Scientist: The target is a bacterial transcriptional regulator of the ArsR family. The site is a short helical stretch and its neighbouring loops, faced by an 82-residue minibinder.

Target sequence: MDQVEVFKALSNKTRLMILQWLKEPELHFPPQDRDMKEVGVCVGQIHCKAQLTQSTISEYLSILQRSGLIESTRIGQWTYYKRNEAACLEFKQLIETSI

Starting binder: MMSLEELIREVERLAKDPKNNREVIKLFVEYYKEHEENEKIRRFYENNKQGYASYIARGEEGRALKIGVKSLLWFLKRLAAQ

Predicted structure:
């Protein structure tokens, strides 16, 4: 895990909120055709909830993905994002033991 | 009055046959009516109600029920694990 890149990725209110939504997506997003447990949340739903431009949301999701905190799955023309639970656990343990 | 554990067992039993999917959803709605003050239950209910209505408008109720039962079981098990 690149610790500095993770802190940079989370140093934005909206990016932090996106990660929080993806922690319990069943509480933040309506049902979708693909199983949220397996693939996460469709980009369109994240964009709609954030109420920011599509280009801004795409940039934010790219930043979170490059940090390793979220993963993408592409099925046809649709892209889904879910939390990387192992990476999030590693980051939580870093905070508990080192900060 | 049904406990969360009893609800999960009944949902799992009924969900073995897709013909019971409507009954599963009705059972959860009754559970919700007794637990409206619980924030997580209320948020889950409202999100699924909105999504269900969208599928109904498109004539896809069977698909909505199938998706809803899967999502419900996942939610209930996560709720019980807290």
């Amino acid at each position: 895990m690149d610790q500095v890149e993770v802190f940079k990725a989370l140093s934005n209110k909206t990016r932090l909120m996106i990660l929080q939504w993806l922690k319990e997506p069943e509480l933040h997003f309506p049902p979708q055709d693909r199983d949220m447990k397996e693939v996460g949340v469709c980009v369109g739903q994240i964009h709609c909830k954030a109420q920011l431009t599509q280009s801004t949301i795409s940039e934010y999701l790219s930043i979170l993905q490059r940090s390793g905190l979220i993963e993408s799955t592409r099925i046809g023309q649709w892209t889904y994002y879910k939390r990387n639970e192992a990476a999030c656990l590693e980051f939580k343990q870093l905070i508990e033991t080192s900060i | 009055m049904m406990s969360l554990e009893e609800l999960i067992r009944e949902v799992e039993r009924l969900a073995k046959d897709p013909k019971n999917n409507r009954e599963v959803i009705k059972l959860f709605v009754e559970y919700y009516k007794e637990h409206e003050e619980n924030e997580k239950i209320r948020r889950f209910y409202e999100n699924n109600k909105q999504g269900y209505a969208s599928y109904i408008a498109r004539g896809e109720e069977g698909r909505a029920l199938k998706i809803g039962v899967k999502s419900l079981l996942w939610f209930l098990k996560r709720l019980a694990a807290q």

Colleague: The binder meets it with helices 3 and 4. All structures and binding effects here are predictions, not measurements.

Scientist: With the starting binder as the current lead, the first step is Tyr55→Gln/Trp74→His. Tyr55 on helix 3 hydrogen-bonds to target Asp33, and Trp74 on helix 4 rests against target Pro25, Glu26, Met36 and Lys37. How does that look for binding?

Colleague: Poor; predicted binding deteriorates sharply, and no reliable bound structure emerges. The smaller side chains may cover too little surface, but neither swap can be blamed alone.

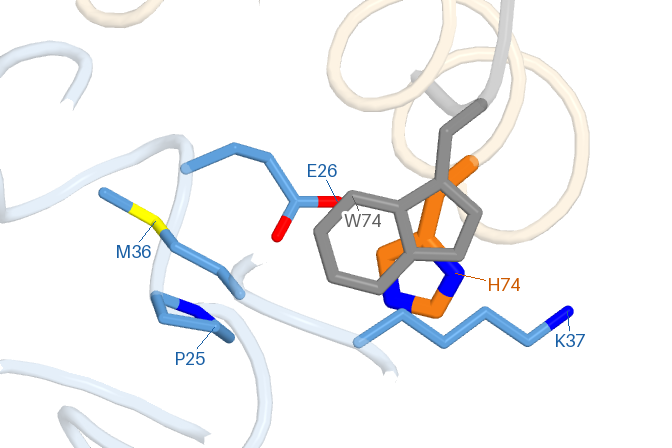
Trp74→His beside target Pro25, Glu26, Met36 and Lys37, with the old side chain gray, the new one orange and target residues blue. Here and below, any dashes link polar atoms that lie close in one sampled model; some don't hold up in repeat predictions, and the text doesn't count them.

Scientist: Next is Arg43→Glu/Arg63→Glu. Arg43 on helix 3 grazes target Leu27 and His28, while Arg63 on helix 4 forms a salt bridge with target Asp33. Better, worse or tie?

Colleague: Worse by far in the prediction, with no clear placement. Two charge reversals plausibly set up repulsion at this acidic site.

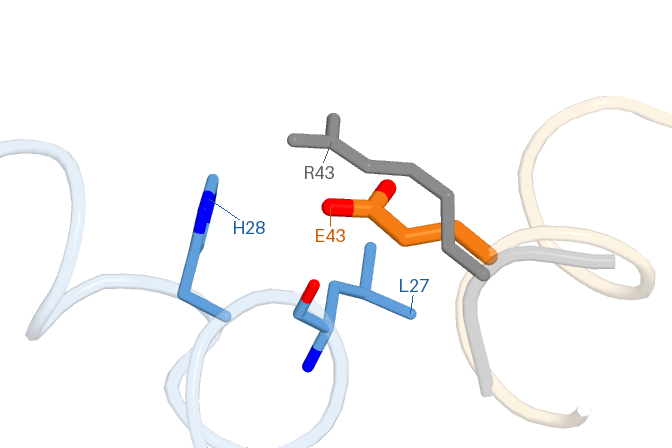
Arg43→Glu, overlaid on the lead's pose, near target Leu27 and His28.

Scientist: Ala15→Arg/Arg63→Glu changes a helix 1 residue with no steady target contact, along with that same partner of target Asp33. If built, would it beat the current lead?

Colleague: Probably not; it is expected to fall short. Its contacts are uncertain, though a carboxylate facing target Asp33 is again a likely problem.

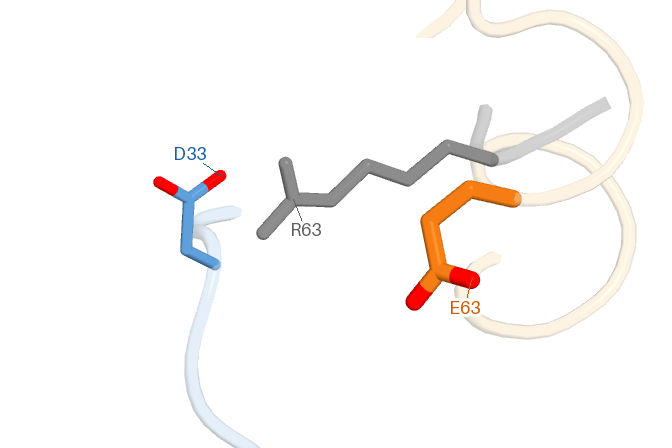
Arg63→Glu beside target Asp33.

Scientist: Would Arg63→Tyr alone, replacing the arginine paired with target Asp33, be preferred over the current lead?

Colleague: No, the lead is predicted to bind far better, and the variant cannot be placed reliably. Tyrosine is neutral, which suggests that losing the positive charge is costly in this design even without added repulsion.

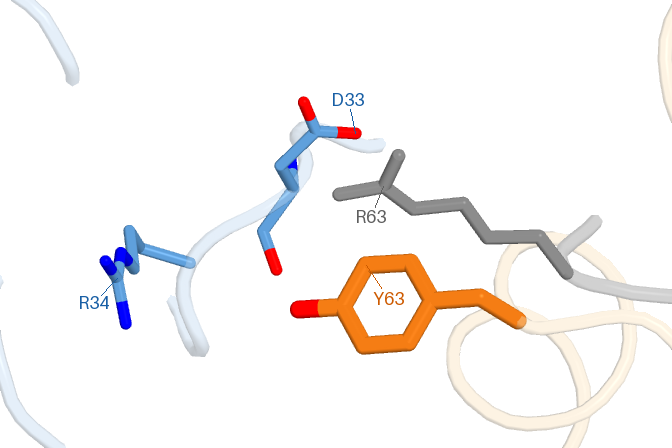
Arg63→Tyr, overlaid on the lead's pose, near target Asp33 and Arg34.

Scientist: Take Lys40→Ala/Arg78→Gln. Lys40 on helix 3 bridges to target Glu24 and touches Leu27. Arg78 on helix 4 pairs with target Glu26 and hydrogen-bonds to the Lys23 backbone. True or false: this variant binds less tightly.

Colleague: True, much less tightly as modelled, and its position is unresolved. Removing two salt bridges probably explains it, though their shares cannot be separated.

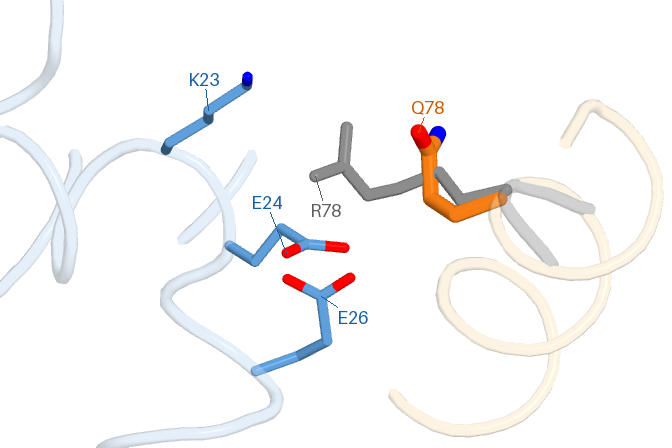
Arg78→Gln, superposed on the lead's pose, with target Lys23, Glu24 and Glu26.

Scientist: How does Lys40→His look by itself, at that contact with target Glu24 and Leu27?

Colleague: Poor; computed binding falls steeply, leaving no trustworthy contacts. Histidine is shorter and mostly uncharged, so it likely cannot replace lysine's salt bridge.

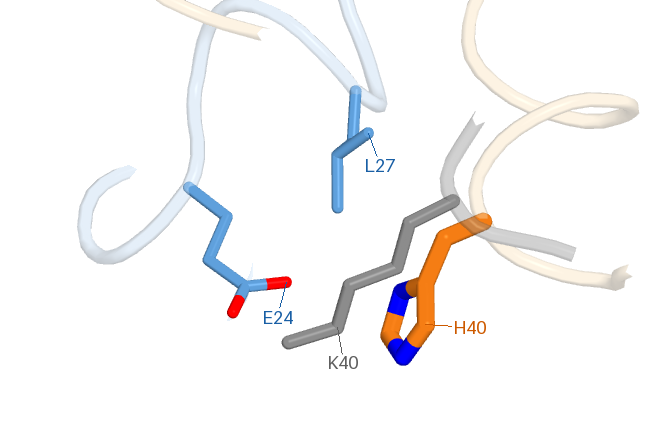
Lys40→His beside target Glu24 and Leu27.

Scientist: On helix 4, Lys70 pairs with target Asp35, and Phe75 lies against target Glu26 and Leu27. Is Lys70→Asp/Phe75→Val better, worse or a tie?

Colleague: Worse, by a wide predicted margin, with no dependable complex. Aspartate may repel target Asp35 and valine may leave a gap; either could be responsible.

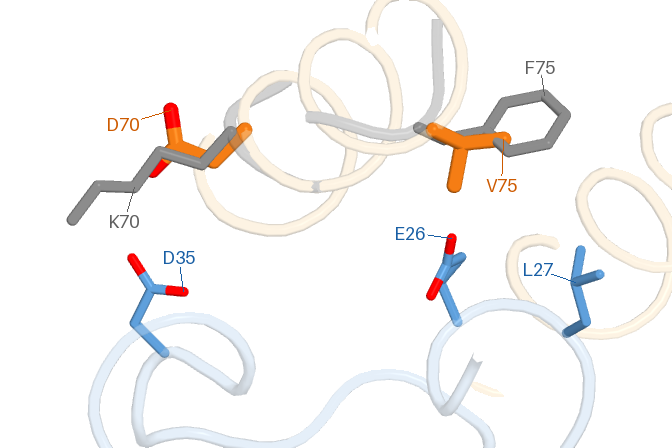
Lys70→Asp/Phe75→Val, overlaid on the lead's pose, with target Glu26, Leu27 and Asp35.

Scientist: Suppose the only swap is Phe75→Tyr, on the ring touching target Glu26 and Leu27. Would that beat the current lead?

Colleague: Probably not; it is expected to fall far short, and its binding mode is unclear. The added hydroxyl may be hard to accommodate among its present neighbours, but there are no contacts to confirm that.

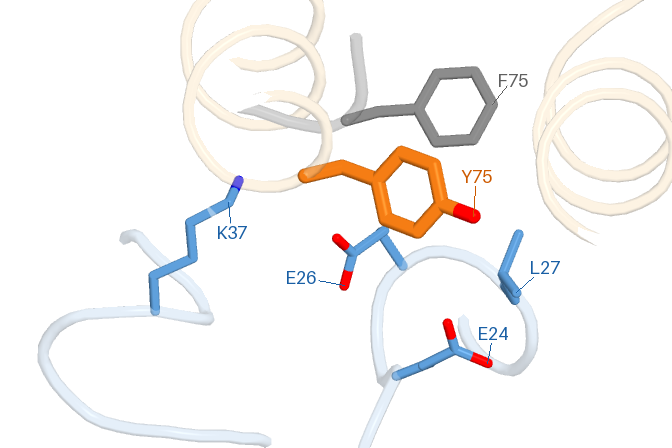
Phe75→Tyr among target Glu24, Glu26, Leu27 and Lys37.

Scientist: Arg43→Asn/Tyr55→His changes the residue skimming target Leu27 and His28 and the one hydrogen-bonded to target Asp33. Would it be preferred?

Colleague: No, the prediction strongly favors the starting binder, which remains the lead. The variant has no convincing placement. Lost positive charge or histidine's shorter reach could be at fault.

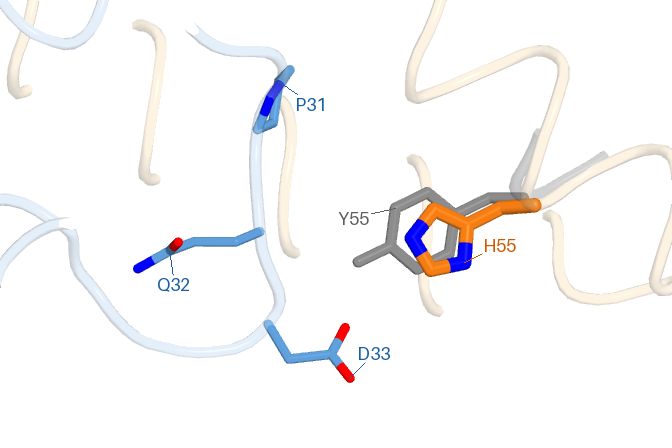
Tyr55→His near target Pro31, Gln32 and Asp33.

Scientist: Binder Asn48, on helix 3, sits against target Pro31. True or false: Asn48→Leu binds less tightly than the current lead.

Colleague: False; it is predicted to bind far more tightly and becomes the current lead. Leu48 itself only brushes Pro31, so its own contact does not explain the gain. Elsewhere, binder Gln50 now meets target Pro30, and binder Ile67 meets target Gln32 and Asp33. Leucine suits a helix better than asparagine, so it may steady helix 3 and change how the binder seats against the loop.

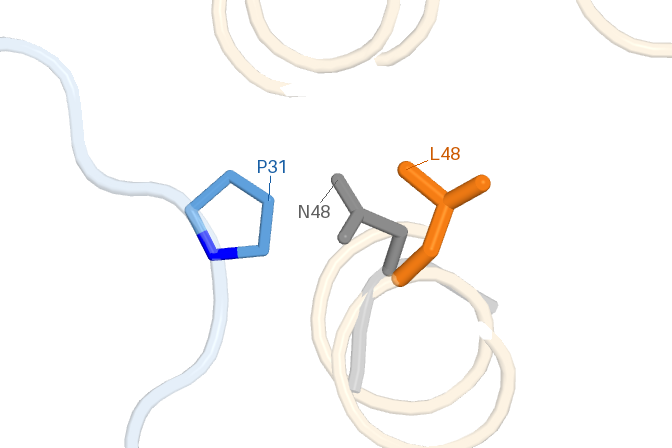
Asn48→Leu beside target Pro31.

Scientist: With Leu48 carried forward, how does Asn47→Arg/Phe75→Asn look? Asn47 on helix 3 hydrogen-bonds to the backbone of target Glu26 and Leu27 and touches Phe29. Binder Phe75 also covers Glu26 and Leu27.

Colleague: Poor; modelled binding drops heavily, with no settled arrangement. The pair probably sacrifices both close backbone hydrogen bonds and aromatic packing on the same patch.

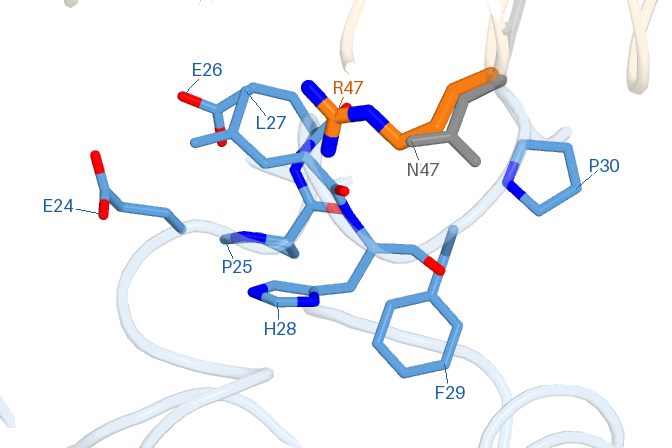
Asn47→Arg, superposed on the lead's pose, along target Glu24 through Pro30.

Scientist: Tyr55→Lys replaces the tyrosine hydrogen-bonded to target Asp33. Better, worse or tie?

Colleague: A tie, as predicted binding is about the same, so the lead keeps Tyr55. Lys55 forms a salt bridge with Asp33. One polar contact seems to stand in for another, perhaps because stripping water from charged groups offsets their attraction.

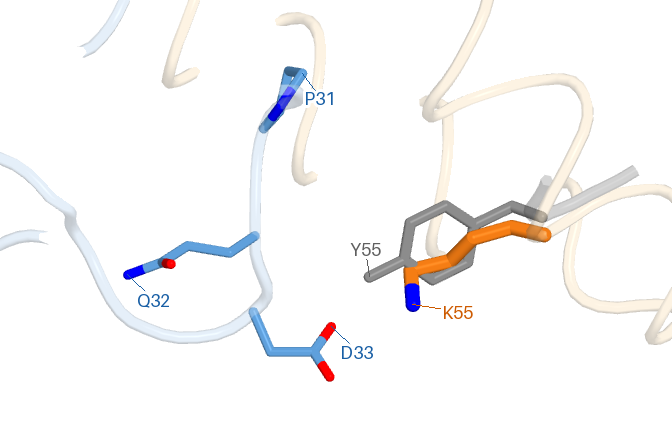
Tyr55→Lys near target Pro31, Gln32 and Asp33.

Scientist: Now Trp74→Arg/Phe75→Tyr. Trp74 lies across target Pro25, Glu26, Met36 and Lys37, and Phe75 against target Glu26 and Leu27. Once built, would this beat the current lead?

Colleague: Most likely, yes; predicted binding improves, and both swaps are carried forward. Arg74 hydrogen-bonds to the backbone of target Gln32 and Asp33 and touches Asp35, while Tyr75 keeps the old ring's partners. Binder Lys70 gains a salt bridge to target Asp33 as binder Tyr55 and Arg63 lose their bonds to it, and binder Arg78 releases the target Lys23 backbone. Since Tyr75 fares badly alone in the starting binder, its effect seems to depend on its surroundings.

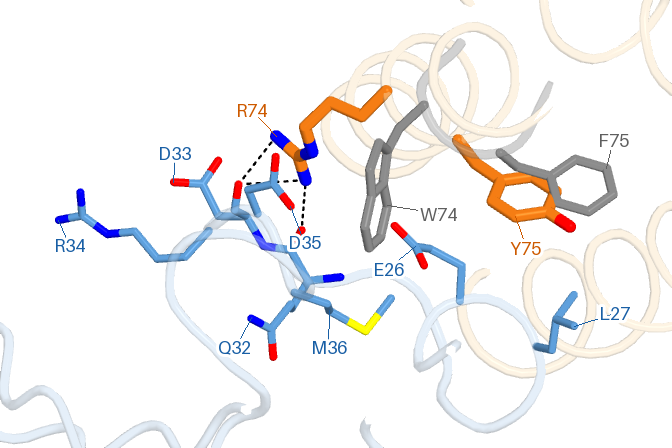
Trp74→Arg/Phe75→Tyr with target Glu26, Leu27 and Gln32 through Met36.

Scientist: Arg74→Trp keeps Tyr75 and changes the residue touching target Gln32, Asp33 and Asp35. Would that be preferred?

Colleague: No, the current lead is computed to bind far better. Trp74 returns to target Glu26, Met36 and Lys37, and the bridge to target Asp33 passes from binder Lys70 back to Arg63. Binder Arg43 and Gln50 lose their packing against target Leu27 and Pro30. This isolates position 74: beside Tyr75, arginine is strongly favored over tryptophan, probably because it holds the acidic loop by its backbone.

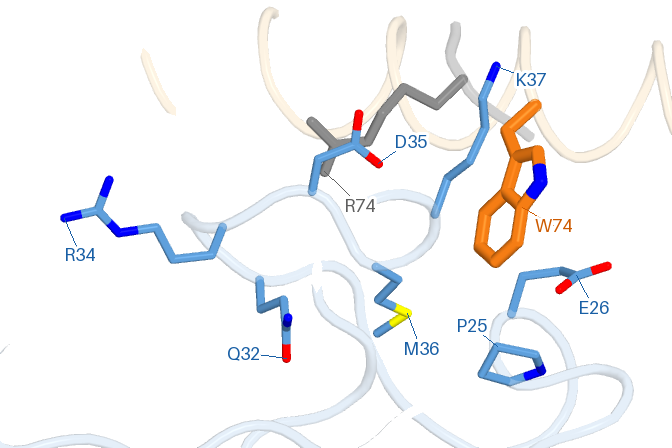
Arg74→Trp among target Pro25, Glu26, Gln32 and Arg34 through Lys37.

Scientist: Consider Asn47→Arg/Ile67→Tyr. Asn47 now bonds to the target Leu27 backbone and touches His28 and Phe29. Ile67 on helix 4 lines target Pro31, Gln32 and Asp33. True or false: the variant binds less tightly.

Colleague: True, with a large predicted loss and no credible bound geometry. Both larger side chains could crowd the interface. Arg47 appears in two losing pairs, which casts suspicion on it without isolating it.

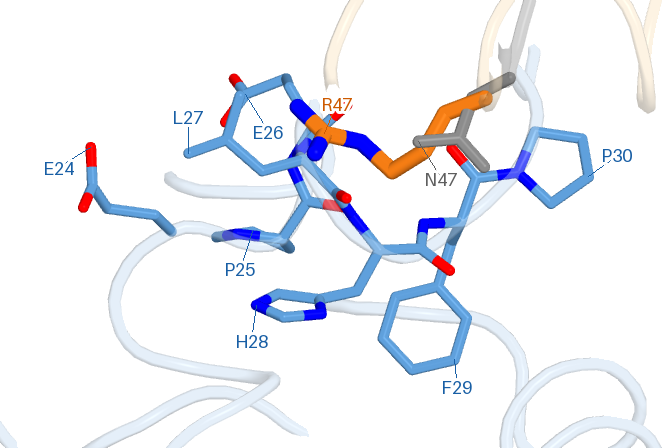
Asn47→Arg, overlaid on the lead's pose, beside target Glu24 through Pro30.

Scientist: How does Ser71→Asp/Tyr75→Phe look? On helix 4, Ser71 touches target Pro31, and Tyr75 rests on target Glu26 and Leu27.

Colleague: Poor; expected binding weakens greatly, and the contacts cannot be read. A charge pressed against proline's nonpolar ring is a plausible cause, though losing the tyrosine hydroxyl may also matter here.

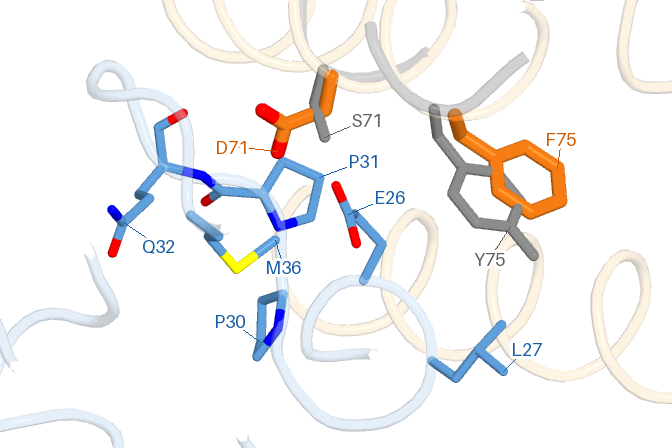
Ser71→Asp/Tyr75→Phe, superposed on the lead's pose, near target Glu26, Leu27, Pro30, Pro31, Gln32 and Met36.

Scientist: In the current lead, Arg43 leans on target Leu27. Is Arg43→Leu better, worse or a tie?

Colleague: Better, by prediction, and it takes the lead. Leu43 keeps the Leu27 contact, and binder Asn47 gains a hydrogen bond to the target Phe29 backbone. A nonpolar side chain likely suits the target's leucine better. That fits the losses with glutamate and asparagine here, although both come with other swaps.

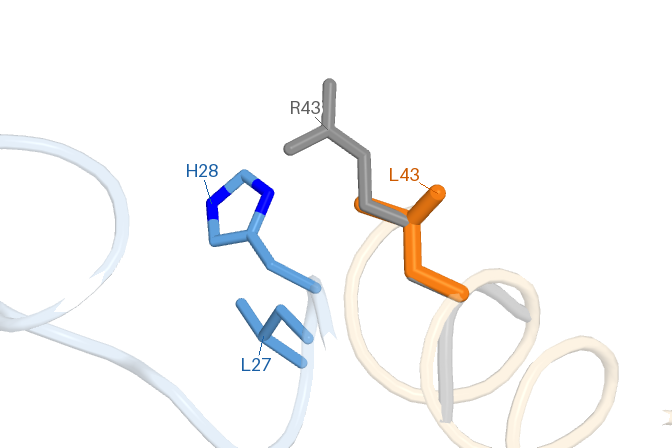
Arg43→Leu beside target Leu27 and His28.

Scientist: Which design is best overall?

Colleague: The one carrying Arg43→Leu/Asn48→Leu/Trp74→Arg/Phe75→Tyr. It is predicted to bind far better than the start, and its interface is modelled with confidence.

Final binder: MMSLEELIREVERLAKDPKNNREVIKLFVEYYKEHEENEKIRLFYENLKQGYASYIARGEEGRALKIGVKSLLRYLKRLAAQ

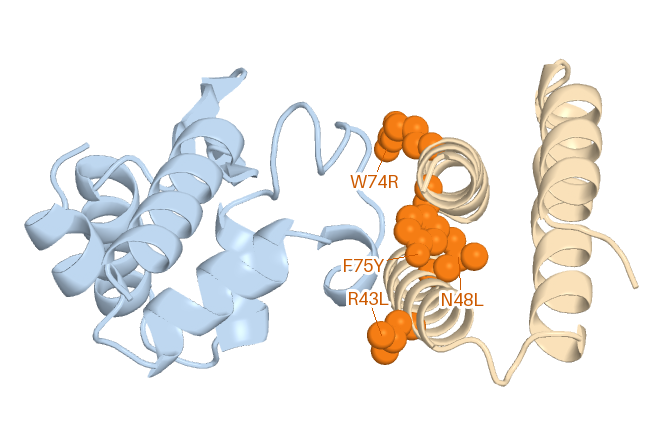
The whole final complex, with the target pale blue, the binder pale orange and side chains that differ from the start as orange spheres.

Scientist: So what does this target want from a binder?

Colleague: The predictions favor long, positive side chains facing its acidic residues: binder Lys40 for target Glu24, Lys70 for Asp33, Arg74 for Asp35 and the Gln32 backbone, and Arg78 for Glu26 and Asp35.

They also favor close packing. Binder Leu43, Phe44 and Tyr75 put nonpolar and aromatic surface over target Glu26 and Leu27, while binder Gln50, Ile67 and the small Ser71 fit along target Pro30 to Gln32. The compact amide of binder Asn47 bonds to the target backbone, and leucine at binder position 48 appears to help indirectly.

They argue against histidine at binder position 40 and against combining Trp74 with Tyr75. Arg63 seems worth keeping while it supplies the bridge to target Asp33. New acidic residues at the interface and extra bulk at positions 47 and 67 also look unfavorable, though that evidence comes only from paired swaps.